The target is a polymer-forming cytoskeletal protein from Alphaproteobacteria, possibly just one domain of it. Its site is a stretch of strands and loops near the amino terminus.

Target sequence: MKPVSHTNRLNVGKNVKLKGGVITCDILSVEGKIEASLPSASEIEIGSGGYFKGKAKVTNADISGDFEGELQVKDVLTIRKGGVVSGTVRYGKIVIESGGKISGDMQSFDSMESGR

Starting 70-residue minibinder: SSKRRIRTIEMTYKAKTKDPKEIEKELKEFLLEATEKGKEIGGFKISPDFEVEAEPGADPSVQVILPKED

This is the structural model for those sequences.
């Protein structure tokens, strides 16, 4: 993970819907609604009431709102109370707090890779 | 040995109007400006074919934080 001093951040607050395109950033924080592609980021944070639909590839994810689509998390996927992740999900490690939900086609990278 | 000073550029969208069409125009311009500044630093952009809407209710908010070195 990059040092904070070299990390850019996009915060999309409540009452904003951003649709389309490709977002390149280090940290994406979603309190509003985004439908987009996030092909590479260090972190995605979806706050309570936040919504992301599309494809995201990140190192870490912290989900208290809704994610729908394809999610690949190289390291830790954390789903907190109220968080819902659905679709195709891949992760290094998953932490689901009480009240978090995940559904669809989910699998850890360890079970997929031939690094037995 | 000595620490480099760390600076950030914080860009925060604040609505100047309650007209949804003007807010959408302002948000689009804001994000395009953030992408231009991100080109100078690298690693931040939003492709230009995006759409942005202000939803009914409270004021919309968007913030972009970009690192800047001395």
């Amino acid at each position: 993970m990059k040092p904070v001093s070299h990390t850019n951040r996009l915060n999309v607050g409540k009452n904003v819907k951003l649709k389309g395109g490709v977002i390149t950033c280090d940290i994406l924080s979603v309190e509003g609604k985004i439908e987009a592609s996030l092909p590479s980021a260090s972190e995605i944070e979806i706050g309570s009431g936040g919504y992301f639909k599309g494809k995201a590839k990140v190192t870490n994810a912290d989900i208290s709102g809704d994610f729908e689509g394809e999610l690949q998390v190289k390291d830790v996927l954390t789903i907190r109370k109220g968080g819902v992740v659905s679709g195709t999900v891949r992760y290094g490690k998953i932490v689901i707090e009480s009240g978090g939900k995940i559904s669809g086609d989910m699998q850890s990278f360890d079970s997929m890779e031939s690094g037995r | 040995s000595s620490k480099r000073r760390i600076r950030t550029i914080e860009m925060t969208y604040k609505a100047k109007t309650k007209d949804p069409k003007e807010i959408e125009k302002e948000l689009k311009e804001f994000l395009l400006e953030a992408t231009e500044k991100g080109k100078e630093i690298g690693g931040f952009k939003i492709s230009p074919d995006f759409e942005v809407e202000a939803e009914p209710g409270a004021d919309p908010s968007v913030q972009v934080i970009l690192p800047k070195e001395d």

All structures and effects on binding described here are computed by a prediction model, and none is measured at the bench. Each variant is built on the best design so far, called the reference, and compared with it. Edits always refer to binder residues.

## Variant 1: positions 45 and 54

What do p.Lys45Arg and p.Ala54Val do together?

Prediction: a gain, and this becomes the reference. Arg45 keeps the backbone hydrogen bond to target Thr24, and Val54, like alanine, only grazes target Asn15. Valine suits strands and may steady this one, but the contacts offer no clear explanation.

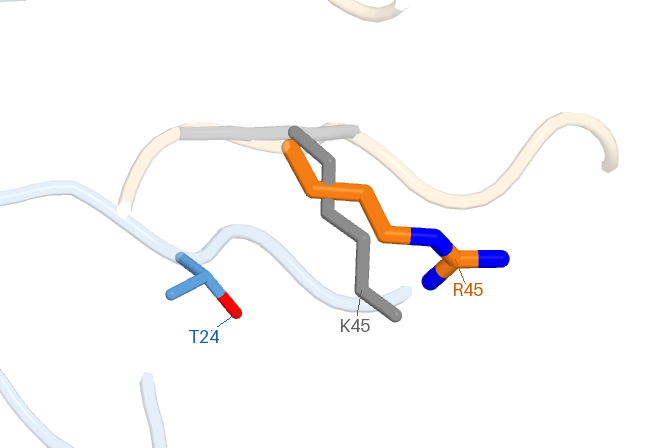
The p.Lys45Arg edit beside target Thr24, with the old side chain gray, the new one orange and target residues blue. The close-ups each come from a single predicted structure, whose polar contacts are dashed; the text follows the consensus of the predictions, so the two can differ.

## Variant 2: positions 58 and 64

How does the new reference take p.Ala58Gln with p.Val64Asp?

Prediction: a large loss, with no reliable binding arrangement. In the reference, Ala58 rests against target Asn15, and Val64 brushes target Arg9 and Leu10. Aspartate forms strands poorly and is costly to bury, which may matter here.

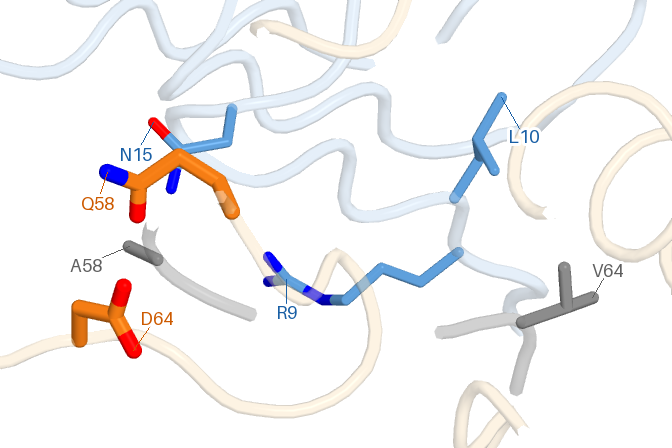
The p.Val64Asp and p.Ala58Gln edits laid onto the reference pose, near target Arg9, Leu10 and Asn15.

## Variant 3: positions 53, 60 and 64

What follows from p.Glu53Ala, p.Pro60Glu and p.Val64Met?

Prediction: the variant scores far below the reference and cannot be placed with confidence. Glu53 originally lies against target Lys17, bonded backbone to backbone, while Pro60 and Val64 hardly reach the target. Methionine is nonpolar, so added charge at 64 cannot explain every loss involving that position.

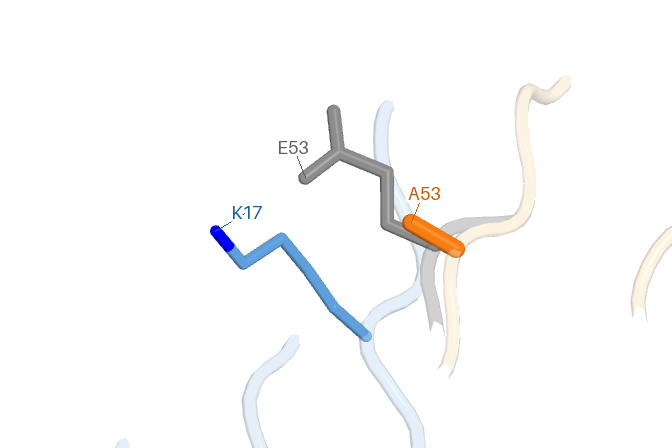
The p.Glu53Ala edit beside target Lys17.

## Variant 4: positions 64 and 65

What happens when p.Val64Asp is paired with p.Ile65Tyr?

Prediction: the calculation strongly disfavors the pair and leaves the complex uncertain. The reference's Ile65 packs against target Arg9 and hydrogen-bonds to its backbone. Both edits remove branched, strand-friendly side chains, so the pairing may suffer.

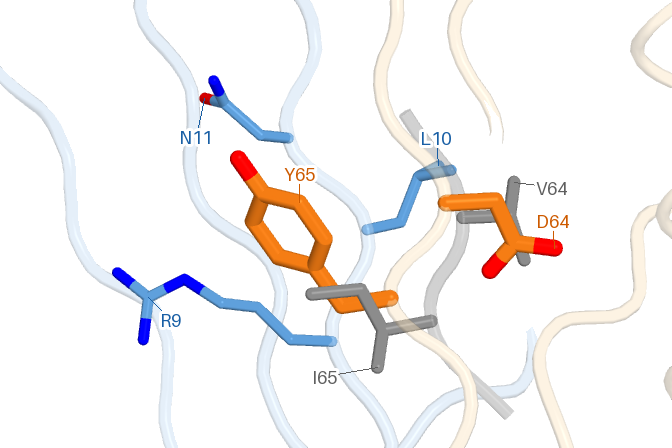
The p.Ile65Tyr and p.Val64Asp edits near target Arg9, Leu10 and Asn11.

## Variant 5: positions 43, 51 and 52

Where do p.Gly43Ile, p.Glu51Asn and p.Val52Gln lead?

Prediction: to a large loss, without a trustworthy pose. In the reference, the backbones of Gly43 and Glu51 bond to target Asn8 and Lys19 respectively, and Val52 skims target Leu18. Lost loop flexibility, lost negative charge and a more polar strand are all plausible causes.

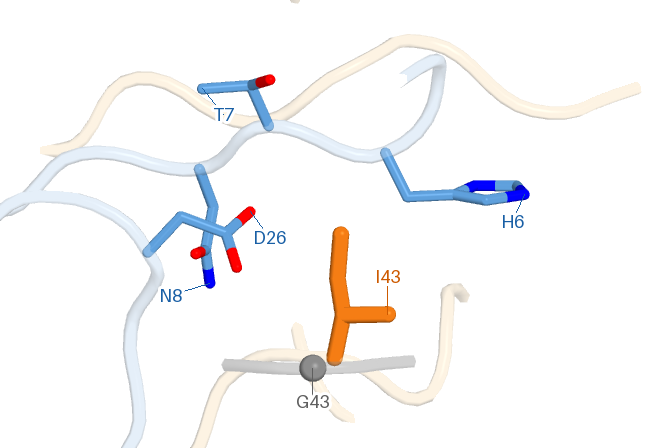
The p.Gly43Ile edit near target His6, Thr7, Asn8 and Asp26.

## Variant 6: positions 44 and 58

How do p.Phe44Leu and p.Ala58Ile fare?

Prediction: the modelled interaction gets weaker. Leu44 still meets target Asn8 and Cys25 but misses Leu10, which phenylalanine reaches. Ile58 keeps the packing on target Asn15 and adds a backbone hydrogen bond to it. The smaller residue at 44 may fill its space less well, though neither edit is tested alone.

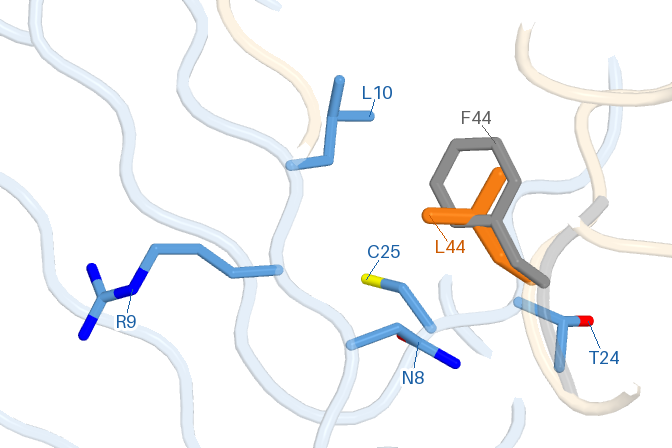
The p.Phe44Leu edit near target Asn8, Leu10 and Cys25.

## Variant 7: positions 1, 25 and 54

What comes of p.Ser1Asn, p.Lys25Arg and the reversal p.Val54Ala?

Prediction: the variant scores below the reference. Binder positions 1 and 25 make no lasting target contact before or after, and 54 still only grazes target Asn15. The contacts do not explain the loss, but together with variant 1 it suggests that valine helps at 54.

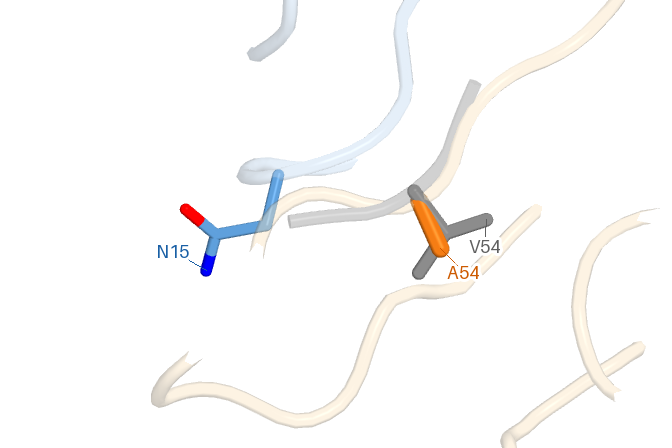
The p.Val54Ala edit beside target Asn15.

## Variant 8: positions 45, 65 and 67

What is the effect of p.Arg45Lys, p.Ile65Thr and p.Pro67Glu?

Prediction: essentially no change, so the reference stays. Lys45 and Thr65 keep their backbone bonds, though Thr65 gives up packing on target Arg9. Where proline only packs, Glu67 adds hydrogen bonds to target Thr7 and Asn8, and binder Gly42 and Leu66 also engage Asn8. Gains and losses may cancel.

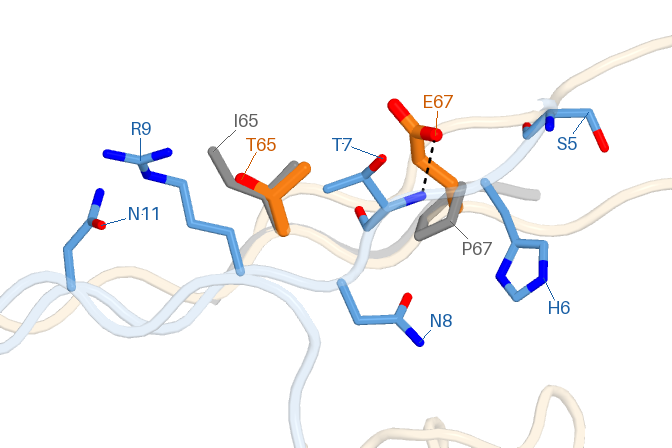
The p.Pro67Glu and p.Ile65Thr edits near target His6, Thr7, Asn8 and Arg9.

## Variant 9: positions 50 and 65

What does the model make of p.Phe50Asn with p.Ile65Asp?

Prediction: a large loss, and no dependable placement. The reference packs Phe50 against target Leu18 and Ile65 against target Arg9. Asparagine is a poor partner for leucine, and aspartate, despite the nearby arginine, may weaken the strand.

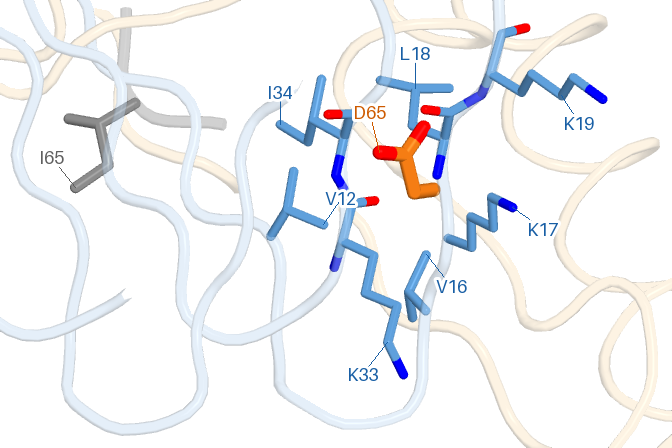
The p.Ile65Asp edit laid onto the reference pose, with target Val16, Lys17, Leu18 and Lys19 among the residues drawn.

## Variant 10: positions 44, 53 and 59

How does the design respond to p.Phe44Met, p.Glu53Ala and p.Asp59Thr?

Prediction: the calculation disfavors them. Met44 keeps phenylalanine's partners and adds target Arg9, but binder Ile46 loses target Ile23. Ala53 retains its backbone bond to target Lys17 without the packing, and Thr59 remains peripheral. Removing two acids near a lysine-rich stretch of the target may contribute.

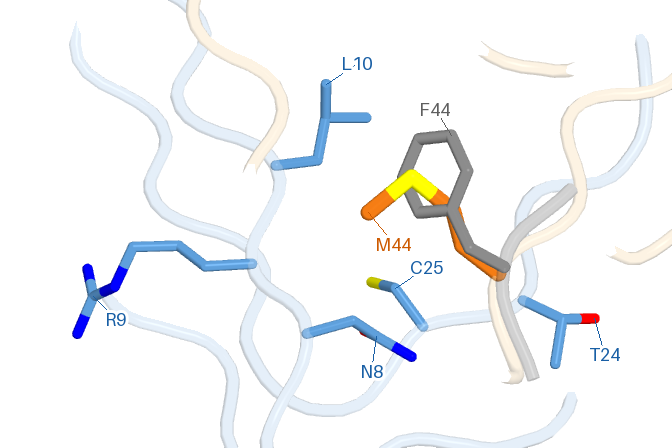
The p.Phe44Met edit near target Asn8, Arg9, Leu10 and Cys25.

## Variant 11: positions 50, 67 and 69

What do p.Phe50Ile, p.Pro67Thr and p.Glu69Val bring?

Prediction: a large gain, and all three edits pass into the new reference. Ile50 keeps the contact with target Leu18. Thr67 supplies the backbone NH that proline lacks, pairing with the backbone of target Thr7 and also bonding to Asn8. Val69 pairs with target Ser5, where glutamate has no steady contact.

Binder Gly42 and Leu66 engage target Asn8, while binder Ile6 lets go of Ser5 and His6. Variant 8 makes those same Asn8 contacts without a gain, so the longer strand pairing is the likelier cause, though no edit earns sole credit.

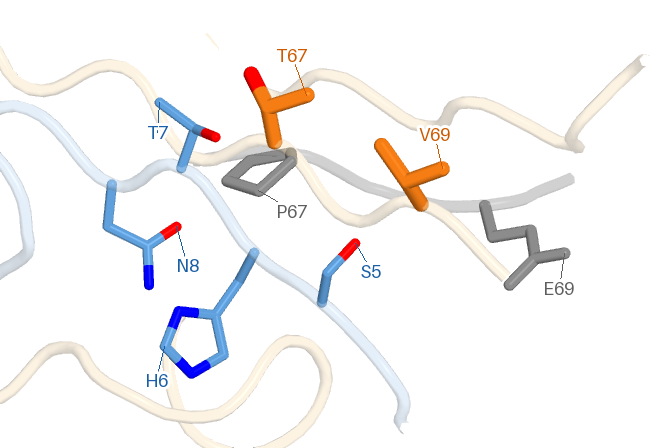
The p.Pro67Thr and p.Glu69Val edits beside target Ser5, His6, Thr7 and Asn8.

## Variant 12: positions 42, 43 and 54

What results from p.Gly42His, p.Gly43Asn and p.Val54His?

Prediction: the modelled interaction gets much weaker. His42 keeps its backbone bond to target Asn8, while Asn43 trades its own for bonds to target Cys25 and Asp26. His54 adds a bond to the backbone of target Asn15. The extra hydrogen bonds may come at the price of strain in a loop suited to glycine.

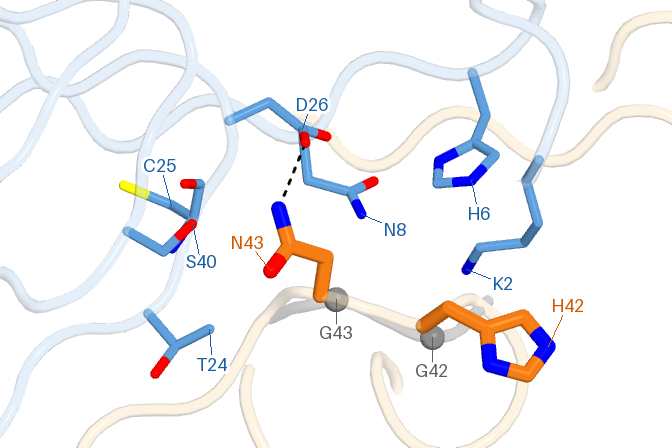
The p.Gly43Asn and p.Gly42His edits near target Asn8, Cys25 and Asp26.

## Variant 13: positions 47, 50 and 51

Do p.Ser47Thr, p.Ile50Val and p.Glu51Asp shift the balance?

Prediction: the variant scores level with the reference and is not carried forward. Thr47 keeps the hydrogen bonds to target Val22 but loses contact with Gly21, and Val50 still meets target Leu18. Asp51 keeps its backbone bond to target Lys19, though not the packing. Each edit preserves side-chain character, which probably explains the tolerance.

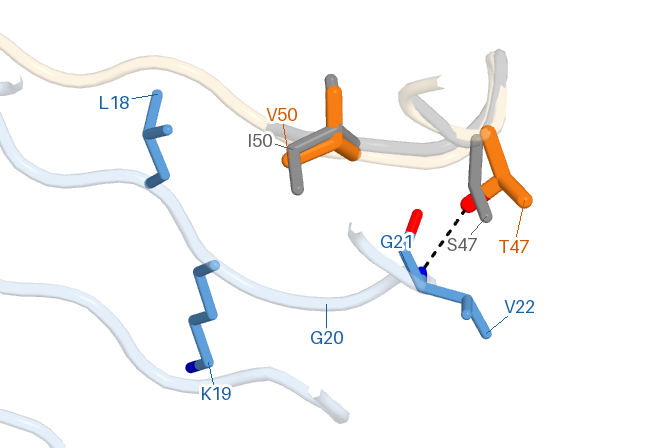
The p.Ser47Thr and p.Ile50Val edits near target Leu18, Gly21 and Val22.

## Variant 14: positions 42 and 45

What about p.Gly42Ser with p.Arg45Gln?

Prediction: a large loss. Ser42 and Gln45 keep their backbone bonds to target Asn8 and Thr24 respectively, but binder Gly43 loses its bond to Asn8, as position 43 does in variant 12. Even a small side chain at 42 may distort the loop, although losing the charge at 45 could also matter.

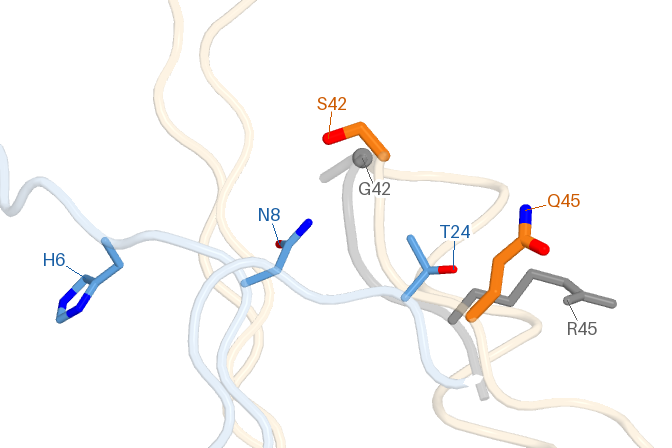
The p.Arg45Gln and p.Gly42Ser edits near target His6, Asn8 and Thr24.

## Variant 15: positions 51, 53 and 60

How are p.Glu51Lys, p.Glu53Arg and p.Pro60Gly received?

Prediction: they are heavily disfavored, and the model finds no convincing complex. The reference's Glu51 and Glu53 lie against target Lys19 and Lys17, so reversing their charges probably brings repulsion. Glycine may also loosen the loop at 60, where proline has little target contact.

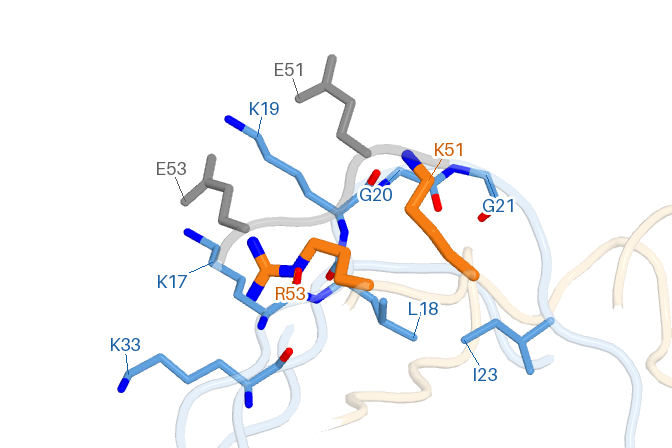
The p.Glu53Arg and p.Glu51Lys edits laid onto the reference pose, near target Lys17 and Lys19.

## Variant 16: positions 41, 53 and 63

What changes with p.Ile41Val, p.Glu53Asp and p.Gln63Glu?

Prediction: the modelled interaction holds about steady, and the reference stays. Position 41 remains marginal, and Glu63 repeats glutamine's hydrogen bonds to target Asn11. Asp53 keeps the backbone bond to target Lys17 but loses the packing, as alanine does in variant 10, so the retained charge may be what counts.

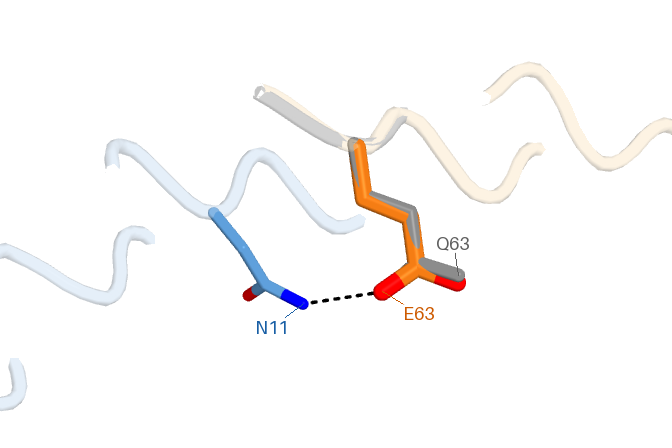
The p.Gln63Glu edit beside target Asn11.

## What the target wants

The best design is variant 11, which carries p.Lys45Arg, p.Phe50Ile, p.Ala54Val, p.Pro67Thr and p.Glu69Val. It scores far above the start, with a confidently predicted interface.

Final sequence: SSKRRIRTIEMTYKAKTKDPKEIEKELKEFLLEATEKGKEIGGFRISPDIEVEVEPGADPSVQVILTKVD

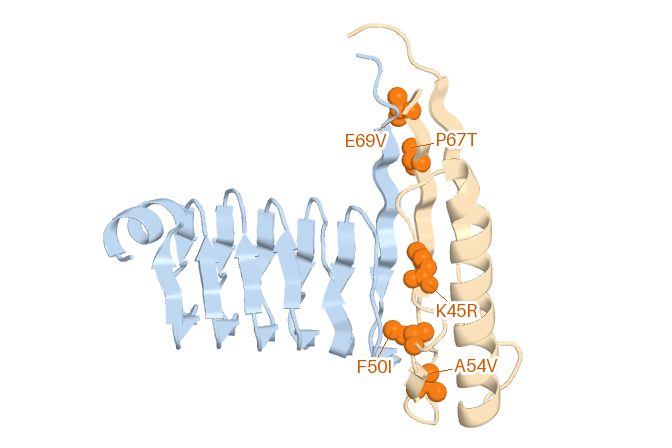
The final complex, with the target pale blue, the binder pale orange and side chains that differ from the start as orange spheres.

The predictions favor a binder that pairs with the target's backbone. Binder positions 63, 65, 67 and 69 run along target Asn11, Arg9, Thr7 and Ser5, and do best with branched, strand-forming residues at the last three. Positions 51, 53 and 55 follow target Lys19, Lys17 and Asn15, while 45 and 47 hold Thr24 and Val22.

For side chains, the predictions favor acids at 51 and 53, a nonpolar residue at 50 against target Leu18, and a small hydroxyl-bearing one at 47. They also favor keeping Phe44, a basic residue at 45, and valine at 54 and 64. Since edits always come in groups, these preferences are inferences. On that evidence, avoid replacing Gly42, Gly43 or Pro60, placing positive charge opposite the target's lysines, putting aspartate at 64 or 65, or interrupting the strand with proline at 67.